Q: The target is a DUF721 domain-containing protein from an Acidimicrobiia bacterium.

Target sequence: MGLDPIGDMLTPFLERLGLARPDTAARLGTEWAELAGEPWATDTRPAGLNSGELVVEVRSAATVSVLRYRTGELLERLDEALGEGTVEVIRLRVAREPF

Starting antibody Fv: VH: QVQLVQSGAEVKKPGASVKVSCKASGYNFTASRVSWVRQAPGQGLEWMGVIKVGETPNYAQKLQGRVTMTTDTSTSTAYMELRSLRSDDTAVYYCARARKNYLVVWGQGTTVTVSS VL: DIQMTQSPSSLSASVGDRVTITCRASEDIDDDLSWYQQKPGKAPKLLIYAASLVYTGVPSRFSGSGSGTDFTLTISSLQPEDFATYYCQQGYSGVTFGQGTKLEIK

The predicted pose of the binder on its target:
Amino acid sequence: MGLDPIGDMLTPFLERLGLARPDTAARLGTEWAELAGEPWATDTRPAGLNSGELVVEVRSAATVSVLRYRTGELLERLDEALGEGTVEVIRLRVAREPF
Amino acid sequence: QVQLVQSGAEVKKPGASVKVSCKASGYNFTASRVSWVRQAPGQGLEWMGVIKVGETPNYAQKLQGRVTMTTDTSTSTAYMELRSLRSDDTAVYYCARARKNYLVVWGQGTTVTVSS
Amino acid sequence: DIQMTQSPSSLSASVGDRVTITCRASEDIDDDLSWYQQKPGKAPKLLIYAASLVYTGVPSRFSGSGSGTDFTLTISSLQPEDFATYYCQQGYSGVTFGQGTKLEIK
Repeated sequence: MGLDPIGDMLTPFLERLGLARPDTAARLGTEWAELAGEPWATDTRPAGLNSGELVVEVRSAATVSVLRYRTGELLERLDEALGEGTVEVIRLRVAREPF
Repeated sequence: QVQLVQSGAEVKKPGASVKVSCKASGYNFTASRVSWVRQAPGQGLEWMGVIKVGETPNYAQKLQGRVTMTTDTSTSTAYMELRSLRSDDTAVYYCARARKNYLVVWGQGTTVTVSS
Repeated sequence: DIQMTQSPSSLSASVGDRVTITCRASEDIDDDLSWYQQKPGKAPKLLIYAASLVYTGVPSRFSGSGSGTDFTLTISSLQPEDFATYYCQQGYSGVTFGQGTKLEIK
């Protein structure tokens, strides 16, 4: 996979402003199920991406106990779909309200 | 599959320099950082520094002035050069792929022996 | 510099035991803490990152906890292959390793 020269120049700027790339934010919001796959599609939702840190909300604490063992798989999927360097680390948090 | 393959063992005299190579495969070299860590015989791990293509390297303060880290994107290879070697630089030198500061994949290590 | 202090320096345990290794940071590092396993003559392997997230391929008997300054690695039921040296590492400001904890068979 080759790097996008224009995309490479824009990403550091957006990250300094605390923003994901415009197309990345849209894809996370609308394509989560396809980007992340199961069980992430069913049990989670993206809550924000800032400076490479993706916060993922999880339906329950019991589900977090399982998913903490599978974030490496999610990172690999996101690297493939969004390009390496876009998501550096996953953080898991239980959603405040059911979804 | 992500791999980091390092150059072979080196024997050096005090005052010399050593340059260790670390060839990466299986991931986007320019999107990731390479960290260097050494381990003296029977001792723990000591971080030496980190480099990413397009960024100024960040070196451990103890080694500032003696170490240079570089990359060659055409061969996906990172280099670490340590100058003015002393006997207490005898160690196994590791490169590792870093996600932020987590060292997710390590090279096999390069033994550098500094003896008079 | 942020110092990382592991406890204990070494311990002996039997297969099947539950083992806890602790790591203390000299200042608040949030959850920017990882754990590595190293067997003699081998490179370290990442076990845990972000204090509690388990890296791909790591057995479920390994778990991590903590935030701020106090962190714990737990092995719930020791297996013969778990006898190794364990290192914690902060990545909050620079990179610092703990001094290591050698886990030996009793």

A: All structures and outcomes here are computed predictions, untested by experiment.

Q: Numbering each chain sequentially, is heavy-chain T30F predicted to be neutral for binding?

A: Yes, roughly neutral, so the starting design remains the working design. Neither threonine nor phenylalanine at this CDR-H1 position makes a lasting contact with the target, which may be why the extra bulk matters little.

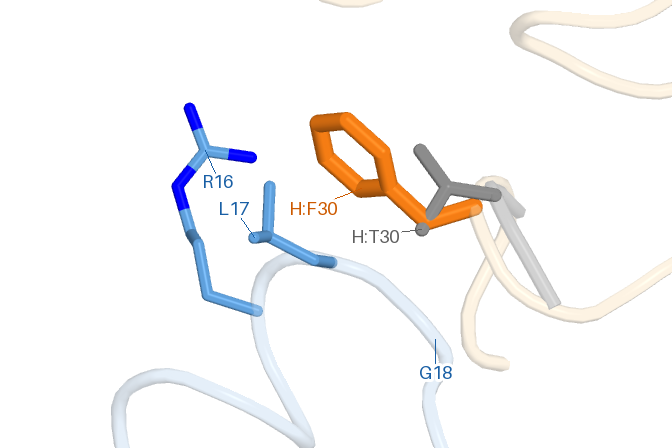
Heavy-chain T30F near target R16, L17 and G18, with the old binder laid onto the new pose, the old side chain gray, the new one orange and target residues blue. These views use one predicted model apiece and draw its polar contacts as dashes; the description keeps to bonds found in a majority of the models.

Q: Would you keep the light-chain L53N variant or drop it?

A: Keep it; predicted binding improves greatly, and it becomes the working design. In CDR-L2, leucine rests against target R68 and L92. Asparagine instead hydrogen-bonds to target R68 and the backbone of I90, and lies against T71. Neighboring light-chain S52 also gains a hydrogen bond to target R68. A small amide seems to suit this spot because it can pair with polar groups that leucine can only cover.

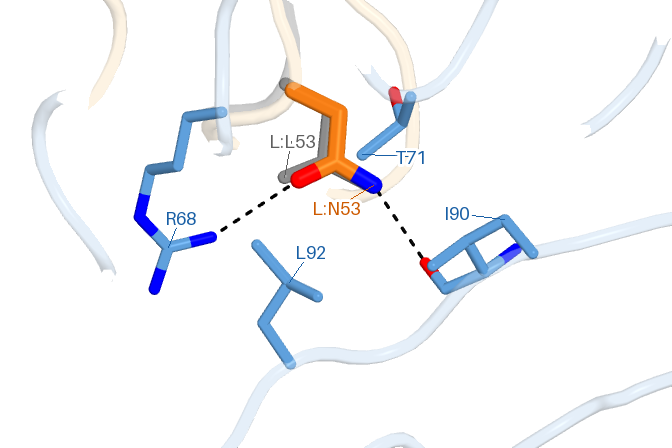
Light-chain L53N with target R68, T71, I90 and L92.

Q: I only have budget for variants predicted to improve binding. Does heavy-chain A31P qualify?

A: It doesn't; predicted binding goes down, so alanine stays. Both residues touch target E84 from CDR-H1, while heavy-chain K100 loses contact with target V89. Proline may constrain the loop unfavorably, but the contacts give no clear cause.

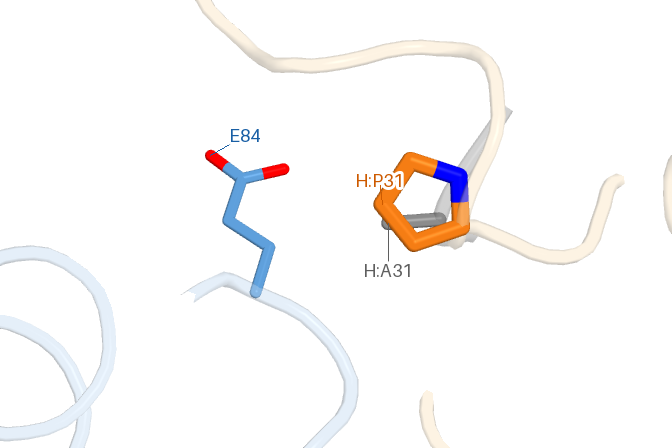
Heavy-chain A31P with target E84.

Q: In which direction does light-chain Y49F push binding?

A: Sharply downward in the prediction, so it is set aside. This framework tyrosine hydrogen-bonds to target T71 and leans on V89. Phenylalanine touches target L75 and V89 but lacks the hydroxyl for that bond. Keeping a rigid ring without its polar anchor may be a poor bargain here.

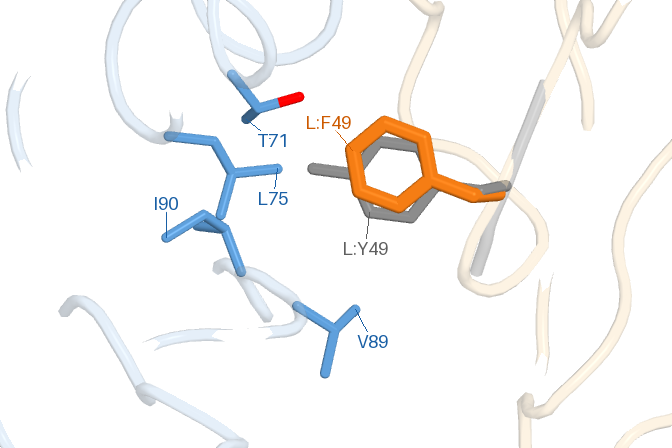
Light-chain Y49F with target T71, L75, V89 and I90.

Q: Would you expect light-chain S52E to loosen the hold on the target?

A: No, the predicted hold is about the same, and the working design keeps serine. This CDR-L2 residue trades a hydrogen bond to target R68 for a salt bridge with it, while light-chain N53 loses contact with target T71. Either polar partner seems to satisfy the arginine.

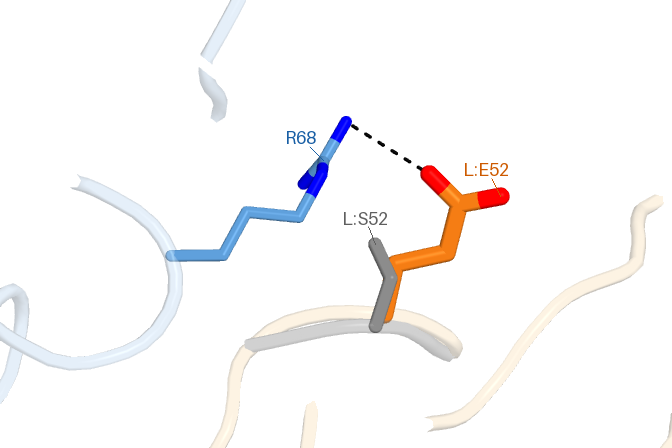
Light-chain S52E with target R68.

Q: Is light-chain T56I neutral as far as binding goes?

A: No, it is predicted to be detrimental and is not carried forward. Threonine in CDR-L2 only grazes target G72 and E73, whereas isoleucine settles against both. Heavy-chain K100 also loses contact with target V89. The added contact may be unhelpful because it puts a hydrophobic group beside a charged glutamate.

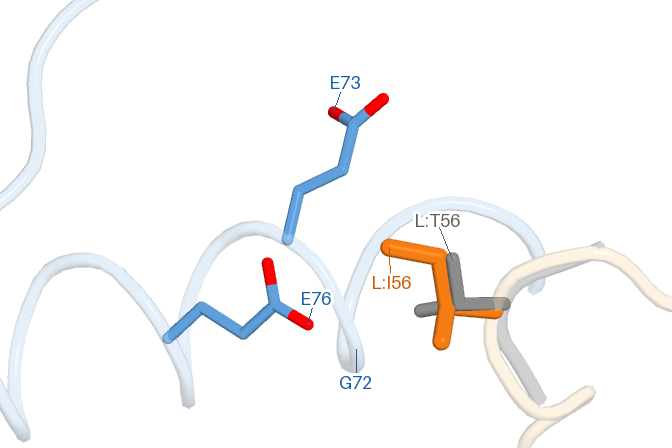
Light-chain T56I with target G72, E73 and E76.

Q: Would you keep heavy-chain R99M or drop it?

A: Drop it; predicted binding suffers badly. This CDR-H3 arginine lies against target L75, forms a salt bridge with D79 and hydrogen-bonds to the backbone of V87. With methionine, the antibody has no reliable modelled position on the target. Methionine offers a long nonpolar chain but no charge or hydrogen-bond donor, which suggests that arginine's polar tip is what counts.

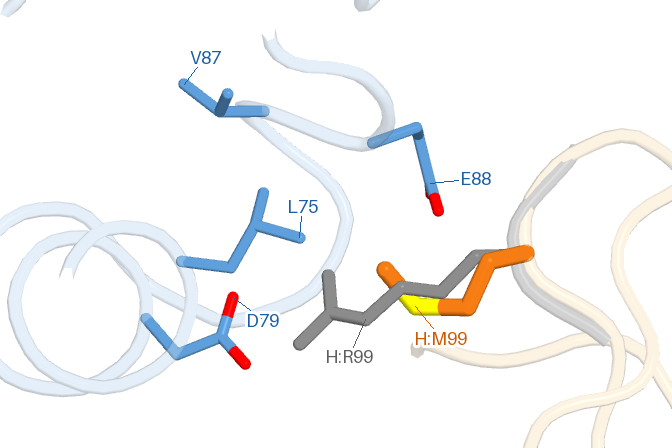
Heavy-chain R99M, laid onto the earlier design's pose, with target L75, D79, V87 and E88.

Q: Does light-chain D31Q + Y55S earn a place in a budget reserved for improvements?

A: It does; predicted binding goes up, and this becomes the working design. In CDR-L1, D31 has a salt bridge with target R91, which glutamine only brushes. Position 55 in CDR-L2 has no persistent target contact with either residue. Heavy-chain R99 gains contact with target E88, while heavy-chain K100 loses contact with target V89. These shifts do not readily explain the gain, and neither substitution can be credited alone.

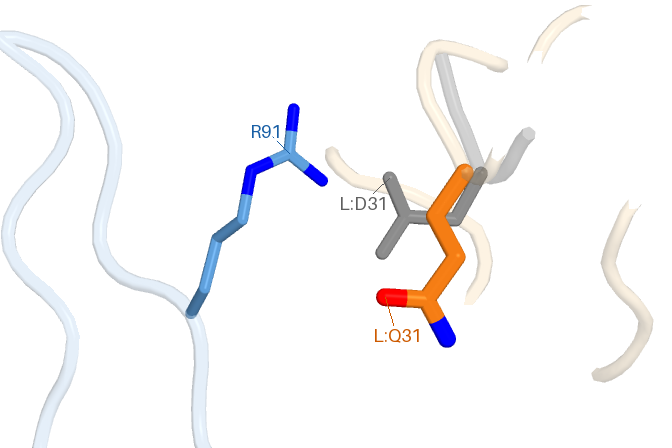
Light-chain D31Q with target R91.

Q: Which way does heavy-chain R99P + light-chain D32Q move binding?

A: Far downward in the prediction, so both are discarded. No dependable pose emerges. Proline cannot reproduce the arginine's bonds to target D79 and V87, and may distort CDR-H3. Glutamine removes the CDR-L1 charge that pairs with target R91, though that charge also sits near the like-charged target E53. Losing the arginine could be enough, but the effects are not separated.

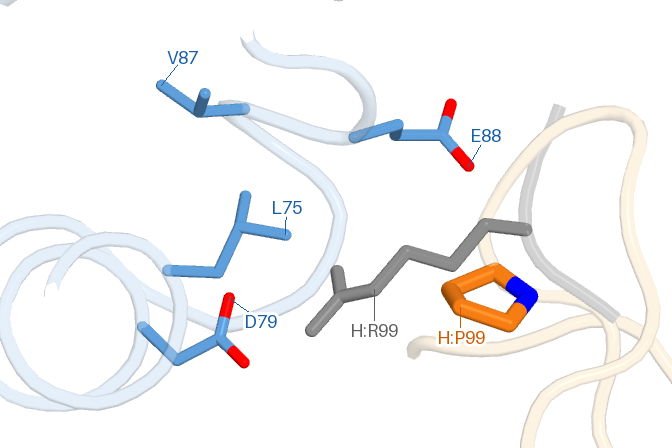
Heavy-chain R99P, laid onto the earlier design's pose, with target L75, D79, V87 and E88.

Q: Would you expect light-chain D32S to loosen the hold?

A: Yes, the modelled hold loosens, so aspartate stays. Serine gives up the salt bridge with target R91 and finds no stable contact of its own. Light-chain D30 pairs with that arginine instead, while heavy-chain K100 loses its salt bridge with target E53. Aspartate at light-chain 32 appears worth having despite the nearby negative charge.

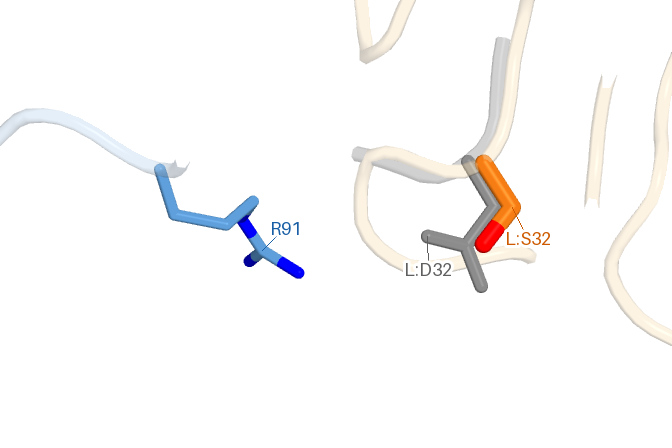
Light-chain D32S with target R91.

Q: Is heavy-chain R97N + Y102R a neutral change?

A: No, it is predicted to be highly detrimental, and the working design stands. In CDR-H3, R97 forms salt bridges with target D79 and E84, while Y102 hydrogen-bonds to the backbone of target E88 and rests on V89. The variant cannot be placed with confidence. It removes a charge from an acidic patch and puts one beside a nonpolar valine, and either could be responsible.

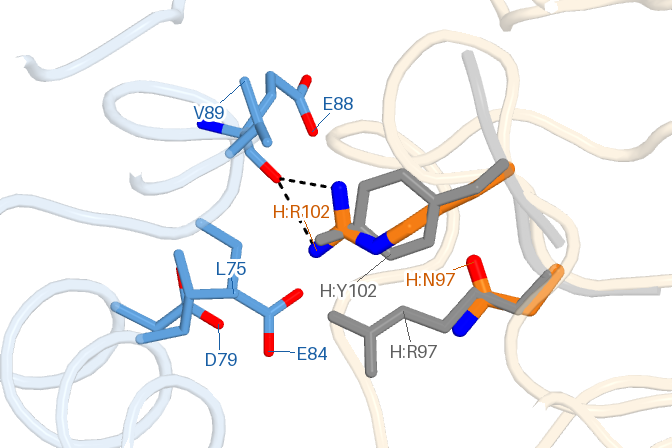
Heavy-chain R97N + Y102R with target L75, D79, E84, E88 and V89.

Q: Would you keep or drop light-chain N53L + S55Y?

A: Drop it; predicted binding falls steeply. Both substitutions restore starting residues. Leucine touches target R68, T71, I90 and L92 but cannot make asparagine's hydrogen bonds, and light-chain S52 lets go of target R68 too. Position 55 still has no regular target contact. Given the earlier result for L53N alone, losing the asparagine is the likelier cause.

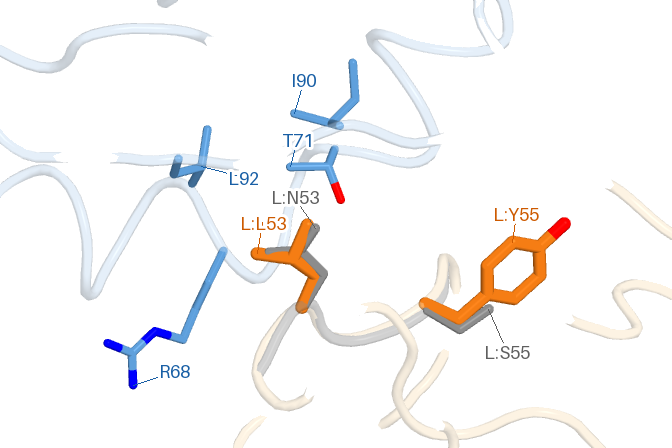
Light-chain N53L + S55Y with target R68, T71, I90 and L92.

Q: On the same budget, does light-chain Y49M + S55Y qualify?

A: It qualifies; predicted binding rises, making this the working design. Methionine keeps the tyrosine's contacts with target L75 and V89 but gives up the hydrogen bond to T71, and position 55 again has no lasting contact. The backbone of light-chain Q31 gains a hydrogen bond to target R91. Heavy-chain R33 and R97 lose salt bridges to target E88 and D79, respectively, and heavy-chain K100 loses its backbone bond to target E88.

Phenylalanine at light-chain 49 also lacks the bond to target T71, so that loss alone cannot explain its poor showing. Flexible methionine may fit the nonpolar patch better than a bare ring, though this step does not separate it from S55Y.

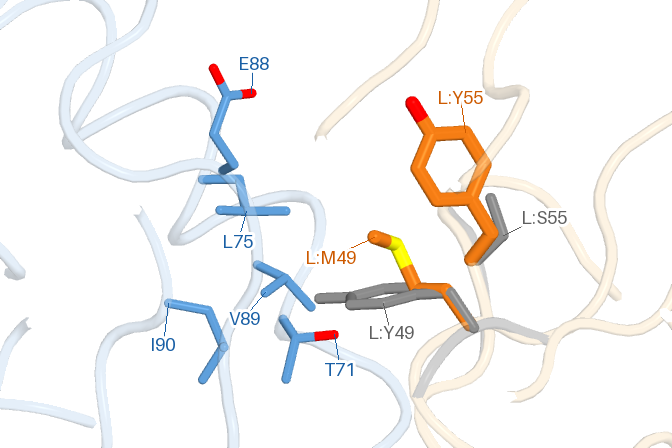
Light-chain Y49M + S55Y with target T71, L75, E88, V89 and I90.

Q: In which direction does heavy-chain R99Y + light-chain N53Y push binding?

A: Strongly downward in the prediction, so neither is adopted. The modelled placement becomes uncertain. Tyrosine cannot supply the arginine's salt bridges, now to both target D79 and E88. The other tyrosine may be too bulky where asparagine fits against target T71 and bonds to the backbone of I90. Their shares of the loss are unknown.

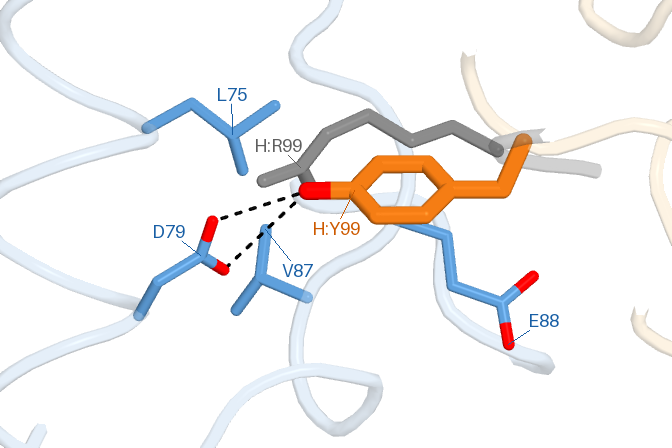
Heavy-chain R99Y with target L75, D79, V87 and E88.

Q: Would you expect heavy-chain Y27Q + light-chain D32I to loosen the hold?

A: Yes, the predicted hold is much looser, and the working design is unchanged. The CDR-H1 tyrosine only skims target E84 and the aspartate pairs with target R91, while neither replacement holds a contact. Heavy-chain N28, heavy-chain K100 and light-chain Q31 lose bonds to target E84, E53 and R91, respectively. New bonds form elsewhere, including one from light-chain D30 to target R91, but apparently do not compensate. This echoes D32S, although Y27Q may contribute.

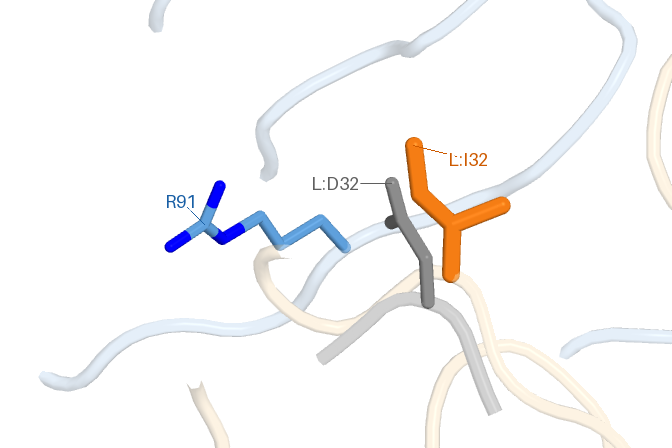
Light-chain D32I with target R91.

Q: Is heavy-chain R99S + light-chain V54D neutral for binding?

A: No, it is predicted to be very detrimental and is left behind. No trustworthy pose is found. Serine is too short and uncharged to stand in for arginine between target D79 and E88. The CDR-L2 valine makes a backbone-to-backbone hydrogen bond with target R68 and nestles against Y69. Aspartate could in principle keep that bond, but would put a charge beside the aromatic ring. Either substitution may be at fault.

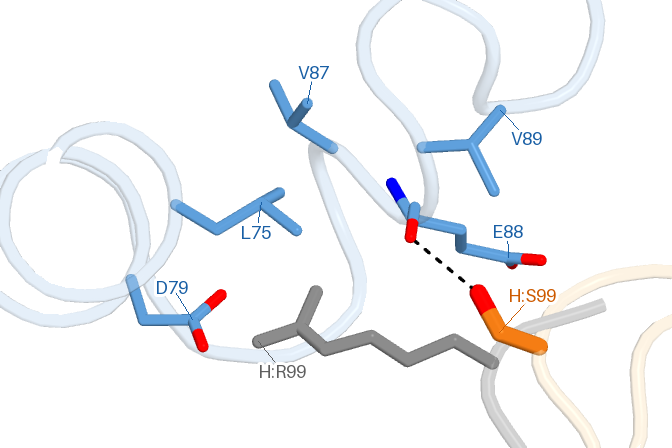
Heavy-chain R99S with target L75, D79, V87, E88 and V89.

Q: Which design comes out best overall?

A: The one carrying light-chain D31Q + Y49M + L53N, with light-chain 55 back to tyrosine and the heavy chain unchanged. Its interface is modelled with confidence, and it is predicted to bind far better than the start.

Final sequence: VH: QVQLVQSGAEVKKPGASVKVSCKASGYNFTASRVSWVRQAPGQGLEWMGVIKVGETPNYAQKLQGRVTMTTDTSTSTAYMELRSLRSDDTAVYYCARARKNYLVVWGQGTTVTVSS VL: DIQMTQSPSSLSASVGDRVTITCRASEDIDQDLSWYQQKPGKAPKLLIMAASNVYTGVPSRFSGSGSGTDFTLTISSLQPEDFATYYCQQGYSGVTFGQGTKLEIK

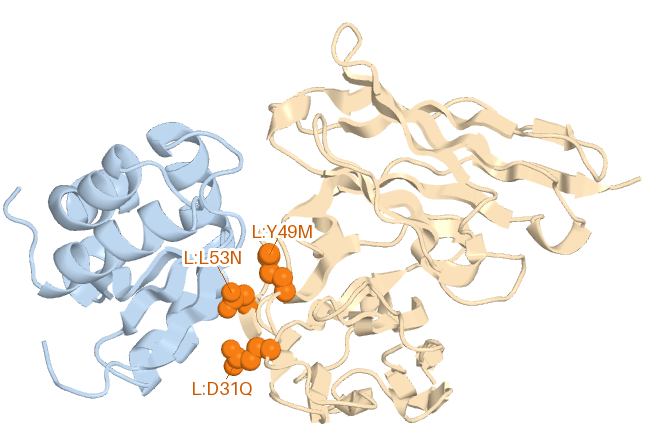
The final complex, with the target pale blue, the binder pale orange and side chains that differ from the start as orange spheres.

Q: What does this target want from a binder?

A: The predictions favor positive charge in CDR-H3, facing the target's acidic residues. The clearest case is arginine at heavy-chain 99, which reaches target D79, E88 and the backbone of V87. Heavy-chain R97 and K100 pair with target E84 and E53, and heavy-chain Y102 covers target V89, though none of these three is varied alone.

On the light chain, they favor a small polar amide at 53 to bond with the backbone of target I90, and an aspartate at 32 for target R91. Light-chain 52 accepts serine or glutamate beside target R68, and light-chain 54 keeps its valine against target Y69. Methionine at light-chain 49, against target L75 and V89, and glutamine at light-chain 31 belong to the best design, but each arrives with another substitution.

The predictions argue against replacing heavy-chain R99, removing the charge of light-chain D32, or using leucine at light-chain 53, phenylalanine at light-chain 49, isoleucine at light-chain 56 or proline at heavy-chain 31. Well-placed polar partners appear to matter more here than simply covering more of the target.